# Recognition of a helix and its neighbouring loop on a Sigma-70-like protein by a single-domain antibody

## The starting interface

The starting design was a nanobody of 122 residues, a single antibody domain that meets its target through three loops (CDR1, CDR2 and CDR3) and part of the framework between them. Its target was a Sigma-70-like protein from the Terrabacteria group, possibly one domain of a longer chain. Every structure, contact and binding outcome described here was computed from predicted models; none was measured in the laboratory. Both chains are numbered sequentially from their first residue, not by an antibody scheme.

Target sequence: MLDEAERRYRSGEILRLIAGDLGVSRQRLAERLRDRGVRLRGEQPSPEQVLEMCRRYEQGESLARVGAKVGFNASTVRTNLLRAGVALRDPHGRER

Starting design: QVQLVESGGGVVQAGGSLRLSCAASGSTDSITFMAWYRQAPGNVRRLVAAINRRGGYTNYEDSVRGRFTISRDNAENTVSLQMNSLKPEDTAIYYCNVLNLRSRGGPYSESWGQGTQVTVSS

Here is the predicted structure of the unmutated complex.
Amino acid sequence: MLDEAERRYRSGEILRLIAGDLGVSRQRLAERLRDRGVRLRGEQPSPEQVLEMCRRYEQGESLARVGAKVGFNASTVRTNLLRAGVALRDPHGRER
Amino acid sequence: QVQLVESGGGVVQAGGSLRLSCAASGSTDSITFMAWYRQAPGNVRRLVAAINRRGGYTNYEDSVRGRFTISRDNAENTVSLQMNSLKPEDTAIYYCNVLNLRSRGGPYSESWGQGTQVTVSS
Repeated sequence: MLDEAERRYRSGEILRLIAGDLGVSRQRLAERLRDRGVRLRGEQPSPEQVLEMCRRYEQGESLARVGAKVGFNASTVRTNLLRAGVALRDPHGRER
Repeated sequence: QVQLVESGGGVVQAGGSLRLSCAASGSTDSITFMAWYRQAPGNVRRLVAAINRRGGYTNYEDSVRGRFTISRDNAENTVSLQMNSLKPEDTAIYYCNVLNLRSRGGPYSESWGQGTQVTVSS
């Protein structure tokens, strides 16, 4: 049950649908997935982590490399850089 | 080069308020972020709040969210930290910081103020 729920969550399904199929609250499912070590979508980087992302990116690191160093995926890094007003380099050319 | 002068620290009772101010001078046109950090006795310096050049982005450490407000005065190159509902745990030296990610002499520079003491008594 939780193995399948984790698999569905990691594949991109929203907690509300998974929890509804399992007959549990969204909050309870979230707690159980966190207990299993699953990082839930929508958790925000700390302010210090966002500044670190900005610094590393402006020093030339790719979005993926910044994410690996700070602990977030590249899309989260990109979103936070844009929100912080950092101009992105060619989004397809430099990240190769 | 950016020089930073903090003011507004002091002693206040729990539940009280203080407003810190930091005036930046020098090569201020290239500042990307202004921020406040704090360092409590026996701890490392930690980010409290940050604001970007245009003021549209602000971010806060979780422990101060809803109690502290960072703001900047575009005309004066001043960043302020309004601290409300102060707790003894907020006792620290508060440092102003500016970050220039695309400075003229390189891709990164950082400047710090001398620090201003905030003491919150019970």

In its predicted pose, the nanobody lay against a helical face of the target running from Pro47 to Gln59, and against a second patch around Arg83 and Ala84. Phe33 of CDR1 sat centrally, against the target's Leu51, Cys54 and Ala84. On one side, framework residue Leu47 packed on Pro47, Glu48 and Leu51, while Asn59 of CDR2 also lay on Pro47. Elsewhere in CDR2, Tyr57 covered Arg83 and Ala84, and the side chain of Asn52 hydrogen-bonded to the backbone of Ala84. CDR3 supplied Leu101, against Cys54, Arg55 and Glu58, and Tyr108, against Arg55 and Gln59. This design served as the first template, the reference for each step until a better prediction replaced it.

## The third loop and the centre of the first

The first step made the change Leu101→Gln in CDR3. The leucine had rested on the target's Cys54, Arg55 and Glu58. Against the template, Leu101→Gln was predicted to lose on binding, and by a wide margin. The model gave no placement of the glutamine reliable enough to read contacts from. A plausible reason is that a polar amide replaced a nonpolar side chain beside Cys54. The template stayed as it was.

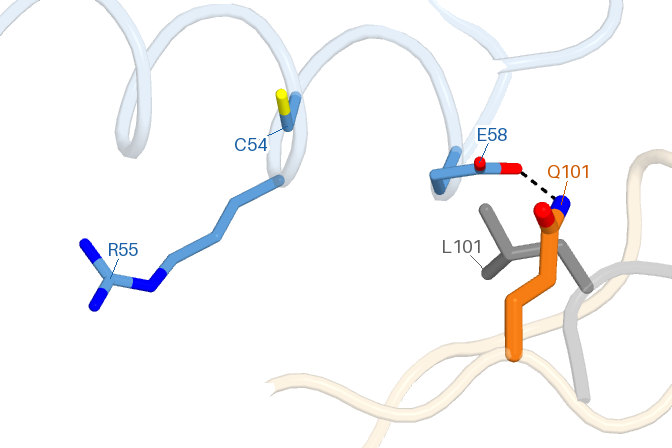
Close-up of Leu101→Gln, with the old side chain in gray, the new one in orange and the target's Cys54, Arg55 and Glu58 in blue. Only one of the repeated predictions is pictured each time, with dashes for its possible hydrogen bonds; only those that persist from model to model count as bonds in the text.

The next step turned to CDR1 with Phe33→Leu. The phenylalanine had filled the space between the target's Leu51, Cys54 and Ala84. The change appeared detrimental to predicted binding, and the template was kept. No dependable pose came with it, so the leucine's contacts remain unknown. Leucine is nonpolar but smaller and lacks the aromatic ring, which may have left this central site less well filled.

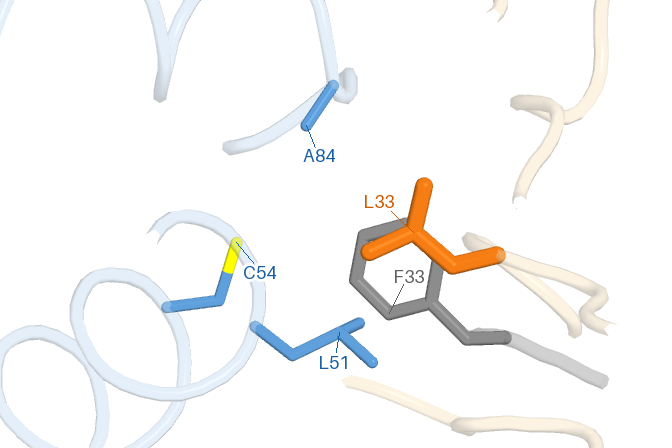
Close-up of Phe33→Leu beside the target's Leu51, Cys54 and Ala84.

Position 101 was then changed again, as Leu101→His, replacing the same contacts with Cys54, Arg55 and Glu58. The histidine variant's predicted binding to the target underperformed the template, which was retained. The position of the new ring could not be assigned with confidence. As with glutamine, the likely cost was the exchange of a nonpolar side chain for a polar one.

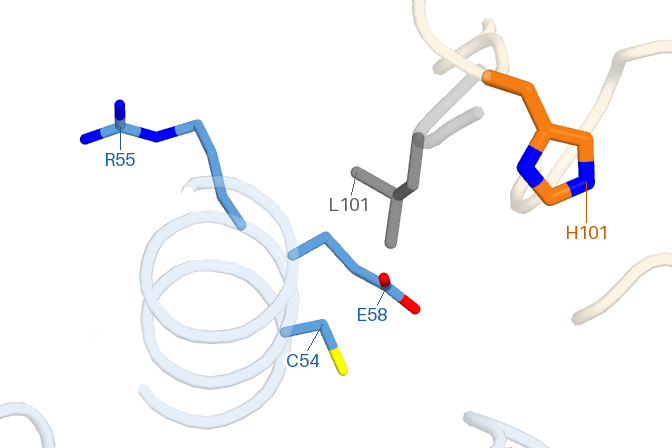
Close-up of Leu101→His, laid onto the earlier design's pose, with the target's Cys54, Arg55 and Glu58.

## The outer second loop, and a return to positions 33 and 101

A triple change followed: Tyr57→Trp/Pro107→Leu/Tyr108→Arg. In the template, Tyr57 packed on the target's Arg83 and Ala84, Pro107 only grazed Gln59, and Tyr108 lay on Arg55 and Gln59. Against the template, the combination was predicted to lose on binding, and none of it was carried forward. The interface was not resolved well enough to locate the new side chains. Arginine at 108 would have brought a positive charge towards the target's Arg55, a possible source of repulsion, but the three effects cannot be separated.

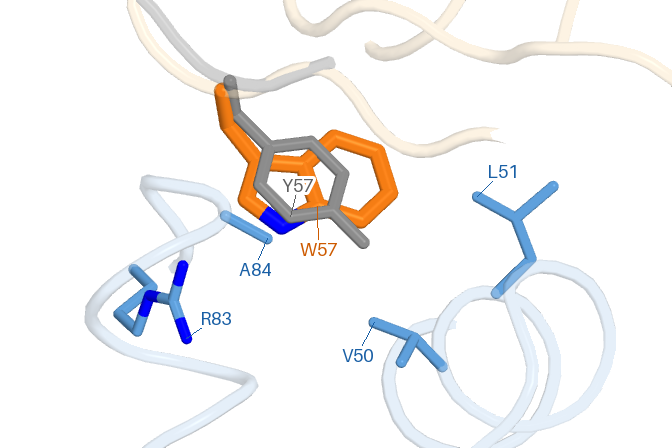
Close-up of Tyr57→Trp, with the target's Val50, Leu51, Arg83 and Ala84.

Tyr57 was next changed alone, to lysine, at the same site over Arg83 and Ala84. Tyr57→Lys appeared detrimental to predicted binding, so tyrosine remained in the template. The lysine had no trustworthy placement. Its positive charge near the target's Arg83 offers a simple explanation, together with the loss of the aromatic ring.

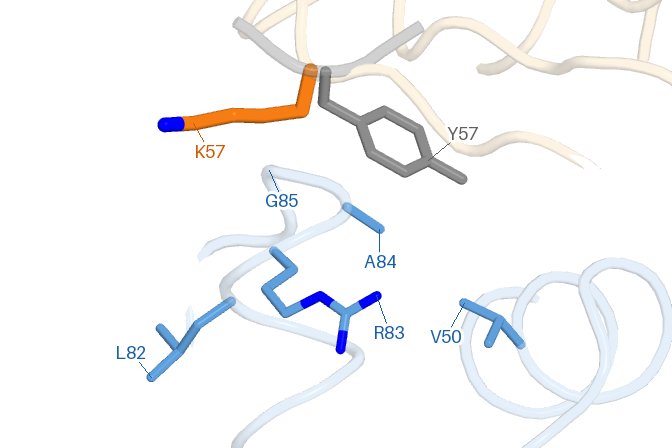
Close-up of Tyr57→Lys, with the target's Val50, Leu82, Arg83, Ala84 and Gly85.

The following step made the change Phe33→His, again at the centre of the interface, where phenylalanine touched the target's Leu51, Cys54 and Ala84. The predicted binding of the histidine variant underperformed the template, which was left unchanged. Its contacts could not be read with confidence. Histidine keeps an aromatic ring but is smaller and more polar than phenylalanine, and so probably suits this largely nonpolar pocket less well.

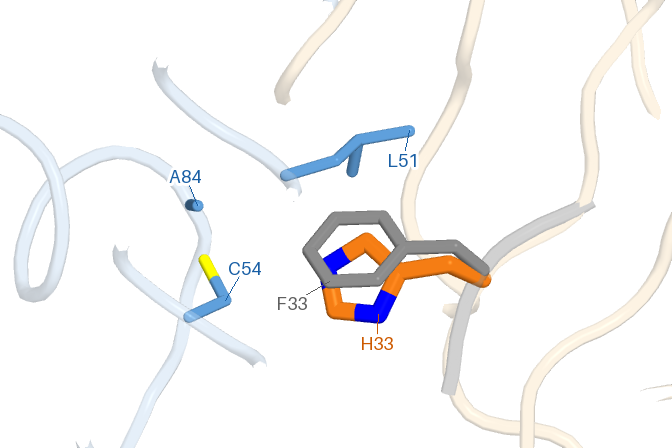
Close-up of Phe33→His, laid onto the earlier design's pose, with the target's Leu51, Cys54 and Ala84.

In CDR3, Leu101→Glu replaced the leucine's packing on Cys54, Arg55 and Glu58 with an acidic side chain. Against the template, this change was predicted to lose on binding, and leucine was retained. The model again left the new contacts uncertain. Although Arg55 might have welcomed a negative charge, Glu58 would be expected to repel it, and the nonpolar contact with Cys54 was at risk as well.

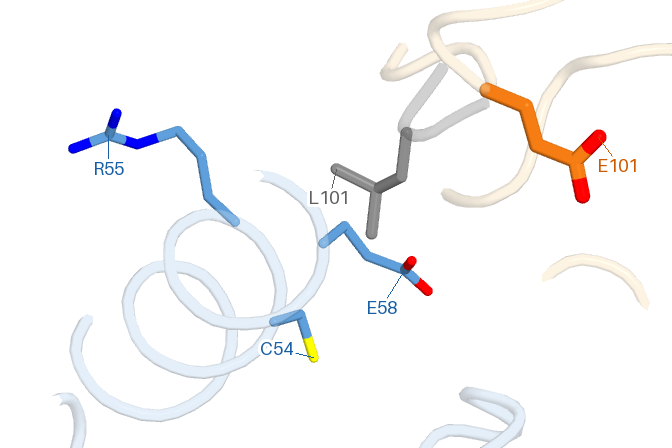
Close-up of Leu101→Glu, laid onto the earlier design's pose, with the target's Cys54, Arg55 and Glu58.

## The second loop beside Pro47

At the start of CDR2, Ala50→Tyr replaced a small side chain that made only marginal contact with the target's Leu51. The change appeared beneficial to predicted binding, and Tyr50 entered the template. The tyrosine packed on both Pro47 and Leu51, and its side chain hydrogen-bonded to the backbone of Pro47. The larger aromatic surface probably accounts for much of the gain, since alanine was too short to cover the same ground.

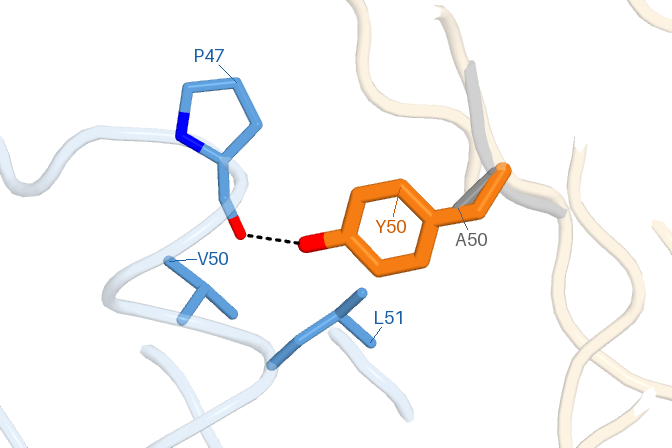
Close-up of Ala50→Tyr, with the old binder laid onto the new pose and the target's Pro47, Val50 and Leu51 shown.

With Tyr50 in place, another triple change was made: Tyr57→Phe/Asn59→Gly/Gly105→Asp. Tyr57 had covered the target's Arg83 and Ala84, Asn59 had packed on Pro47, and Gly105 had lain at the margin of contact with Glu58, Gln59 and Gly60. The triple variant's predicted binding underperformed the template, and all three changes were dropped. No secure pose was available. Glycine at 59 removed a side chain that had touched Pro47, and aspartate at 105 put a negative charge near Glu58, but the loss cannot be assigned to either.

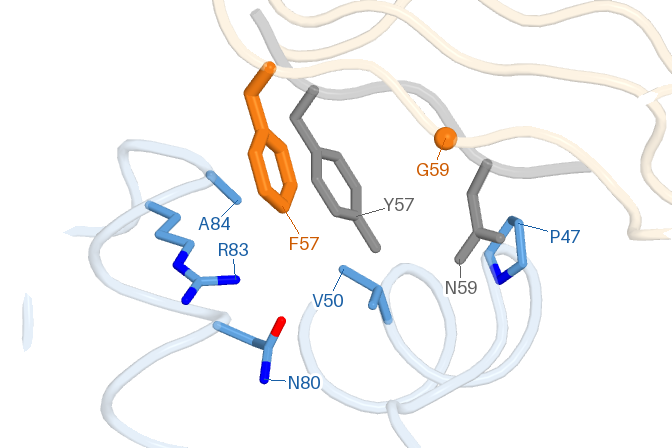
Close-up of Tyr57→Phe/Asn59→Gly, with the target's Pro47, Val50, Asn80, Arg83 and Ala84.

Asn59 was then changed alone, to valine, where the asparagine had packed on the target's Pro47. Against the template, Asn59→Val was predicted to lose on binding, and asparagine was kept. The valine still packed on Pro47, so the listed contacts do not explain the loss. The missing polar amide is one possible cause.

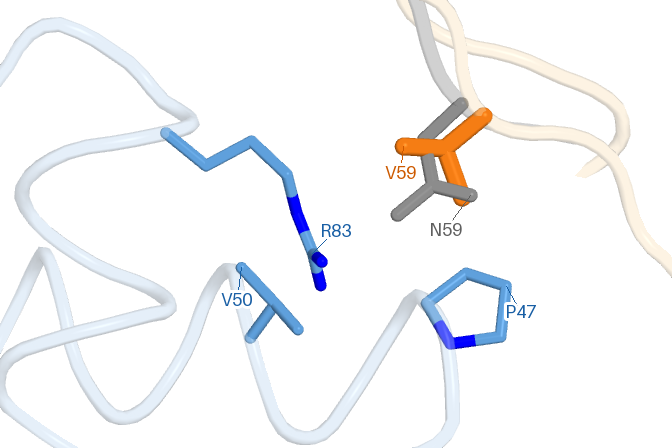
Close-up of Asn59→Val, with the target's Pro47, Val50 and Arg83.

A longer nonpolar side chain came next at the same position, Asn59→Leu, again in place of the asparagine's contact with Pro47. The change appeared strongly detrimental to predicted binding, and the template did not change. The leucine could not be placed reliably. Like valine, it lacked the amide, which again may have mattered.

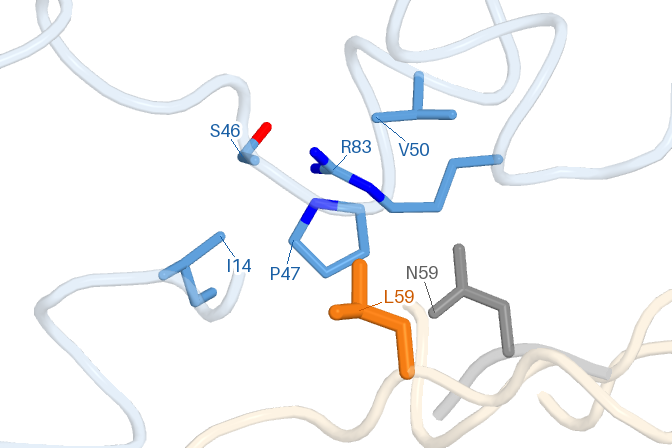
Close-up of Asn59→Leu, with the target's Ile14, Ser46, Pro47, Val50 and Arg83.

## The third loop's edge and the central aromatic

In CDR3, Arg104→Leu removed a positively charged side chain that had only light contact with the target's Glu58 and Gly93. The leucine variant's predicted binding paralleled that of the template, which was retained with its arginine. Leu104 made no steady contact with the target. An arginine so loosely engaged probably contributed little.

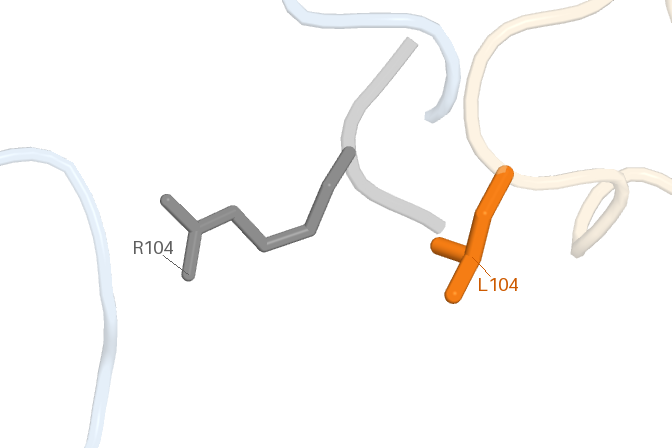
Close-up of Arg104→Leu, with the old binder laid onto the new pose and no target residue near enough to be drawn.

Phe33→Leu was then made again, now alongside Tyr50. Phenylalanine still packed on the target's Leu51, Cys54 and Ala84. Against this template too, the change was predicted to lose on binding, and Phe33 stayed. This time the contacts were readable: Leu33 touched only Ala84, and the whole pose shifted. The binder's Tyr37 gained a hydrogen bond to Arg55 and Tyr108 packed on Glu58, but Tyr50 lost its hydrogen bond to Pro47 and Leu101 its contact with Cys54. The smaller side chain probably filled the centre less completely.

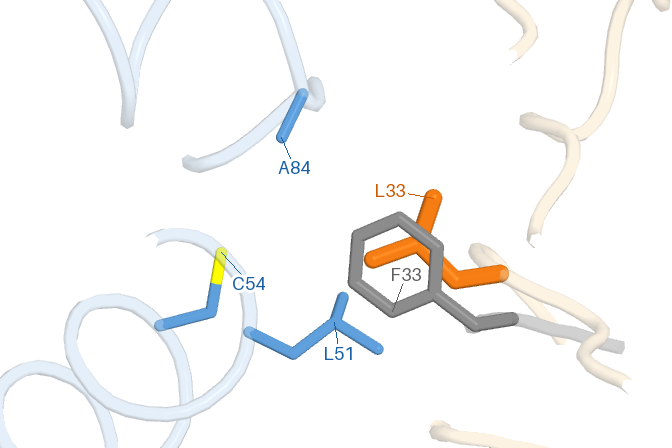
Close-up of Phe33→Leu in the design carrying Tyr50, with the target's Leu51, Cys54 and Ala84.

At the far end of CDR3, Tyr108→Val replaced an aromatic residue that had packed on the target's Arg55 and Gln59. The change appeared inconsequential for predicted binding, and the template kept its tyrosine. Val108 still packed on Gln59 but no longer on Arg55. The shorter side chain evidently reached less of the target, and the contact it gave up seems to have been worth little.

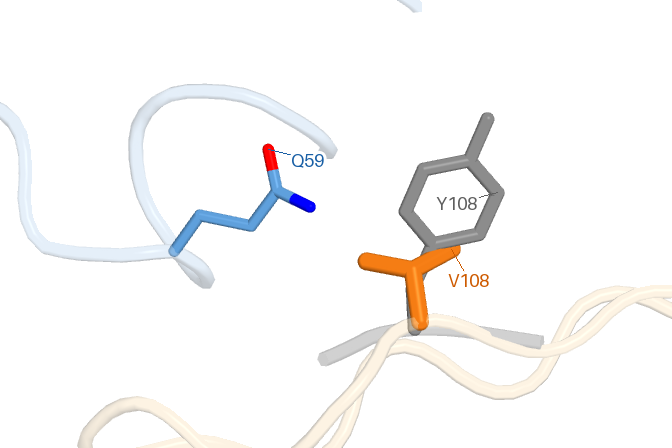
Close-up of Tyr108→Val, with the old binder laid onto the new pose and the target's Gln59 shown.

The next change, Leu101→Ile, kept the side chain nonpolar and altered only its branching. The leucine had packed on the target's Cys54 and Glu58. The isoleucine variant's predicted binding underperformed the template, so leucine was retained. Isoleucine packed on the same two residues, and the contacts therefore leave the loss unexplained; a difference in side-chain shape is the most that can be suggested.

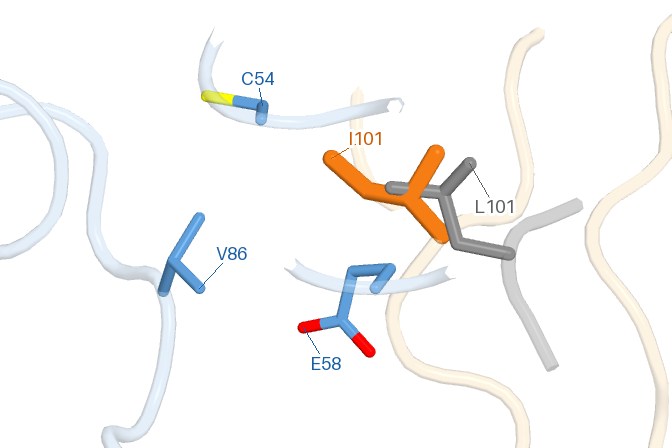
Close-up of Leu101→Ile, with the target's Cys54, Glu58 and Val86.

## The tip of the second loop and the helix near Glu58

At the tip of CDR2, Gly55→Arg introduced a long, charged side chain where glycine had made no steady contact. Against the template, the change was predicted to win on binding, and Arg55 of the binder joined Tyr50 in the template. The new arginine itself only brushed the target's Gly85. Around it, Phe33 gained packing on Val86, Tyr57 gained packing on Gly85, and the backbone of Leu47 hydrogen-bonded to Glu48, while Tyr50 lost its hydrogen bond to Pro47. The gain may therefore have come more from these neighbouring adjustments than from direct contact by the arginine.

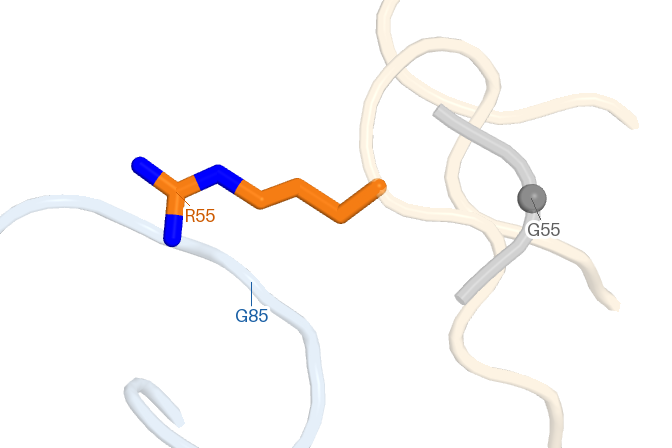
Close-up of Gly55→Arg, with the old binder laid onto the new pose and the target's Gly85 shown.

A further triple change, Asp29→Ser/Leu101→Gln/Tyr108→Asp, spanned CDR1 and CDR3. Asp29 had made no steady contact, Leu101 had packed on the target's Cys54, Arg55 and Glu58, and Tyr108 had packed on Arg55 and Gln59. The combination appeared beneficial to predicted binding, and all three changes were carried into the template. The pose shifted. Gln101 only skimmed Glu58 and Gln59, and neither Ser29 nor Asp108 made steady contact. Instead, Thr32 of the binder packed on and hydrogen-bonded to Glu58, and Leu99 packed on Cys54, though Tyr57 lost its contact with Arg83. Leu99 may have taken over part of the nonpolar role of Leu101, but the gain belongs to the three changes together.

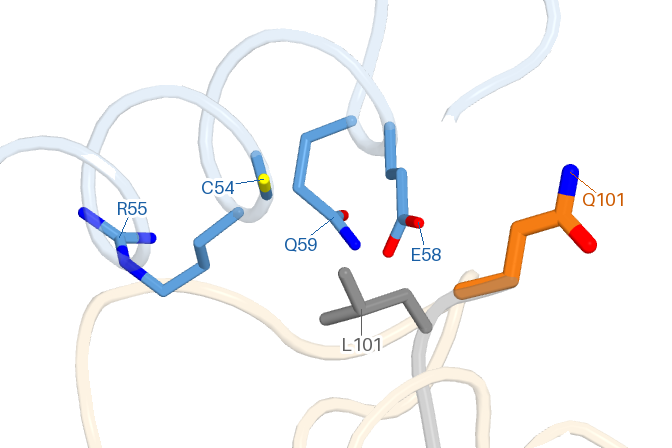
Close-up of Leu101→Gln in the triple variant, with the target's Cys54, Arg55, Glu58 and Gln59.

## The final complex

The last template was also the best design overall, and its predicted binding was far better than that of the starting design. It carried five changes: Asp29→Ser, Ala50→Tyr, Gly55→Arg, Leu101→Gln and Tyr108→Asp.

Final design: QVQLVESGGGVVQAGGSLRLSCAASGSTSSITFMAWYRQAPGNVRRLVAYINRRRGYTNYEDSVRGRFTISRDNAENTVSLQMNSLKPEDTAIYYCNVLNQRSRGGPDSESWGQGTQVTVSS

Its interface was predicted with confidence. Phe33 remained central, against the target's Leu51, Cys54, Ala84 and Val86, with Leu47, Tyr50 and Asn59 gathered around Pro47. The side chain of Asn52 hydrogen-bonded to the backbone of Ala84 and Gly85, beside Tyr57. In CDR3, Leu99 packed on Leu51, Cys54 and Arg55, while backbone hydrogen bonds ran from Asn100 and Ser103 to Gln59 and from Gly105 to Arg55.

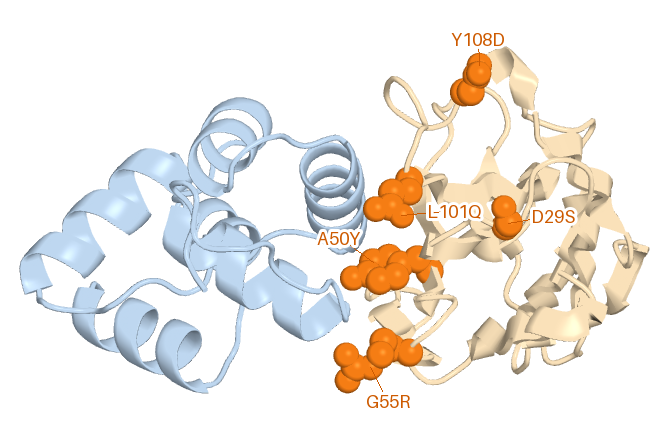
The whole final complex, with the target in pale blue, the binder in pale orange and the side chains that differ from the start shown as orange spheres.

## What this target wants from a binder

The predictions favored a large, nonpolar aromatic at the centre, facing the target's Leu51, Cys54 and Ala84. Phe33 filled that role, and neither leucine nor histidine replaced it without a predicted loss. Beside it, the surface formed by Pro47 and Leu51 favored a broad aromatic such as Tyr50 over a small alanine. Asn59, also on Pro47, was best left as asparagine: valine and leucine both fared worse, even though valine kept the contact.

Near Arg83, Ala84 and Gly85, the predictions favored keeping Tyr57 and avoiding a positive charge there. The losses with tryptophan and phenylalanine arose in combinations, so they say less about those residues. An arginine at position 55 of the binder was favored, although its own contact was slight.

Along Cys54, Arg55 and Glu58, the lesson depended on context. Leucine at 101 outperformed glutamine, histidine, glutamate and isoleucine when each was changed alone, yet glutamine was accepted alongside Ser29 and Asp108 in a shifted pose. What the region seems to need is a nonpolar side chain near Cys54, which Leu99 could supply, and a polar partner for Glu58, such as Thr32. Position 108 tolerated valine, and aspartate as part of the favorable combination; arginine there appeared only in an unfavorable one, so caution about placing positive charge near the target's Arg55 is reasonable but unproven.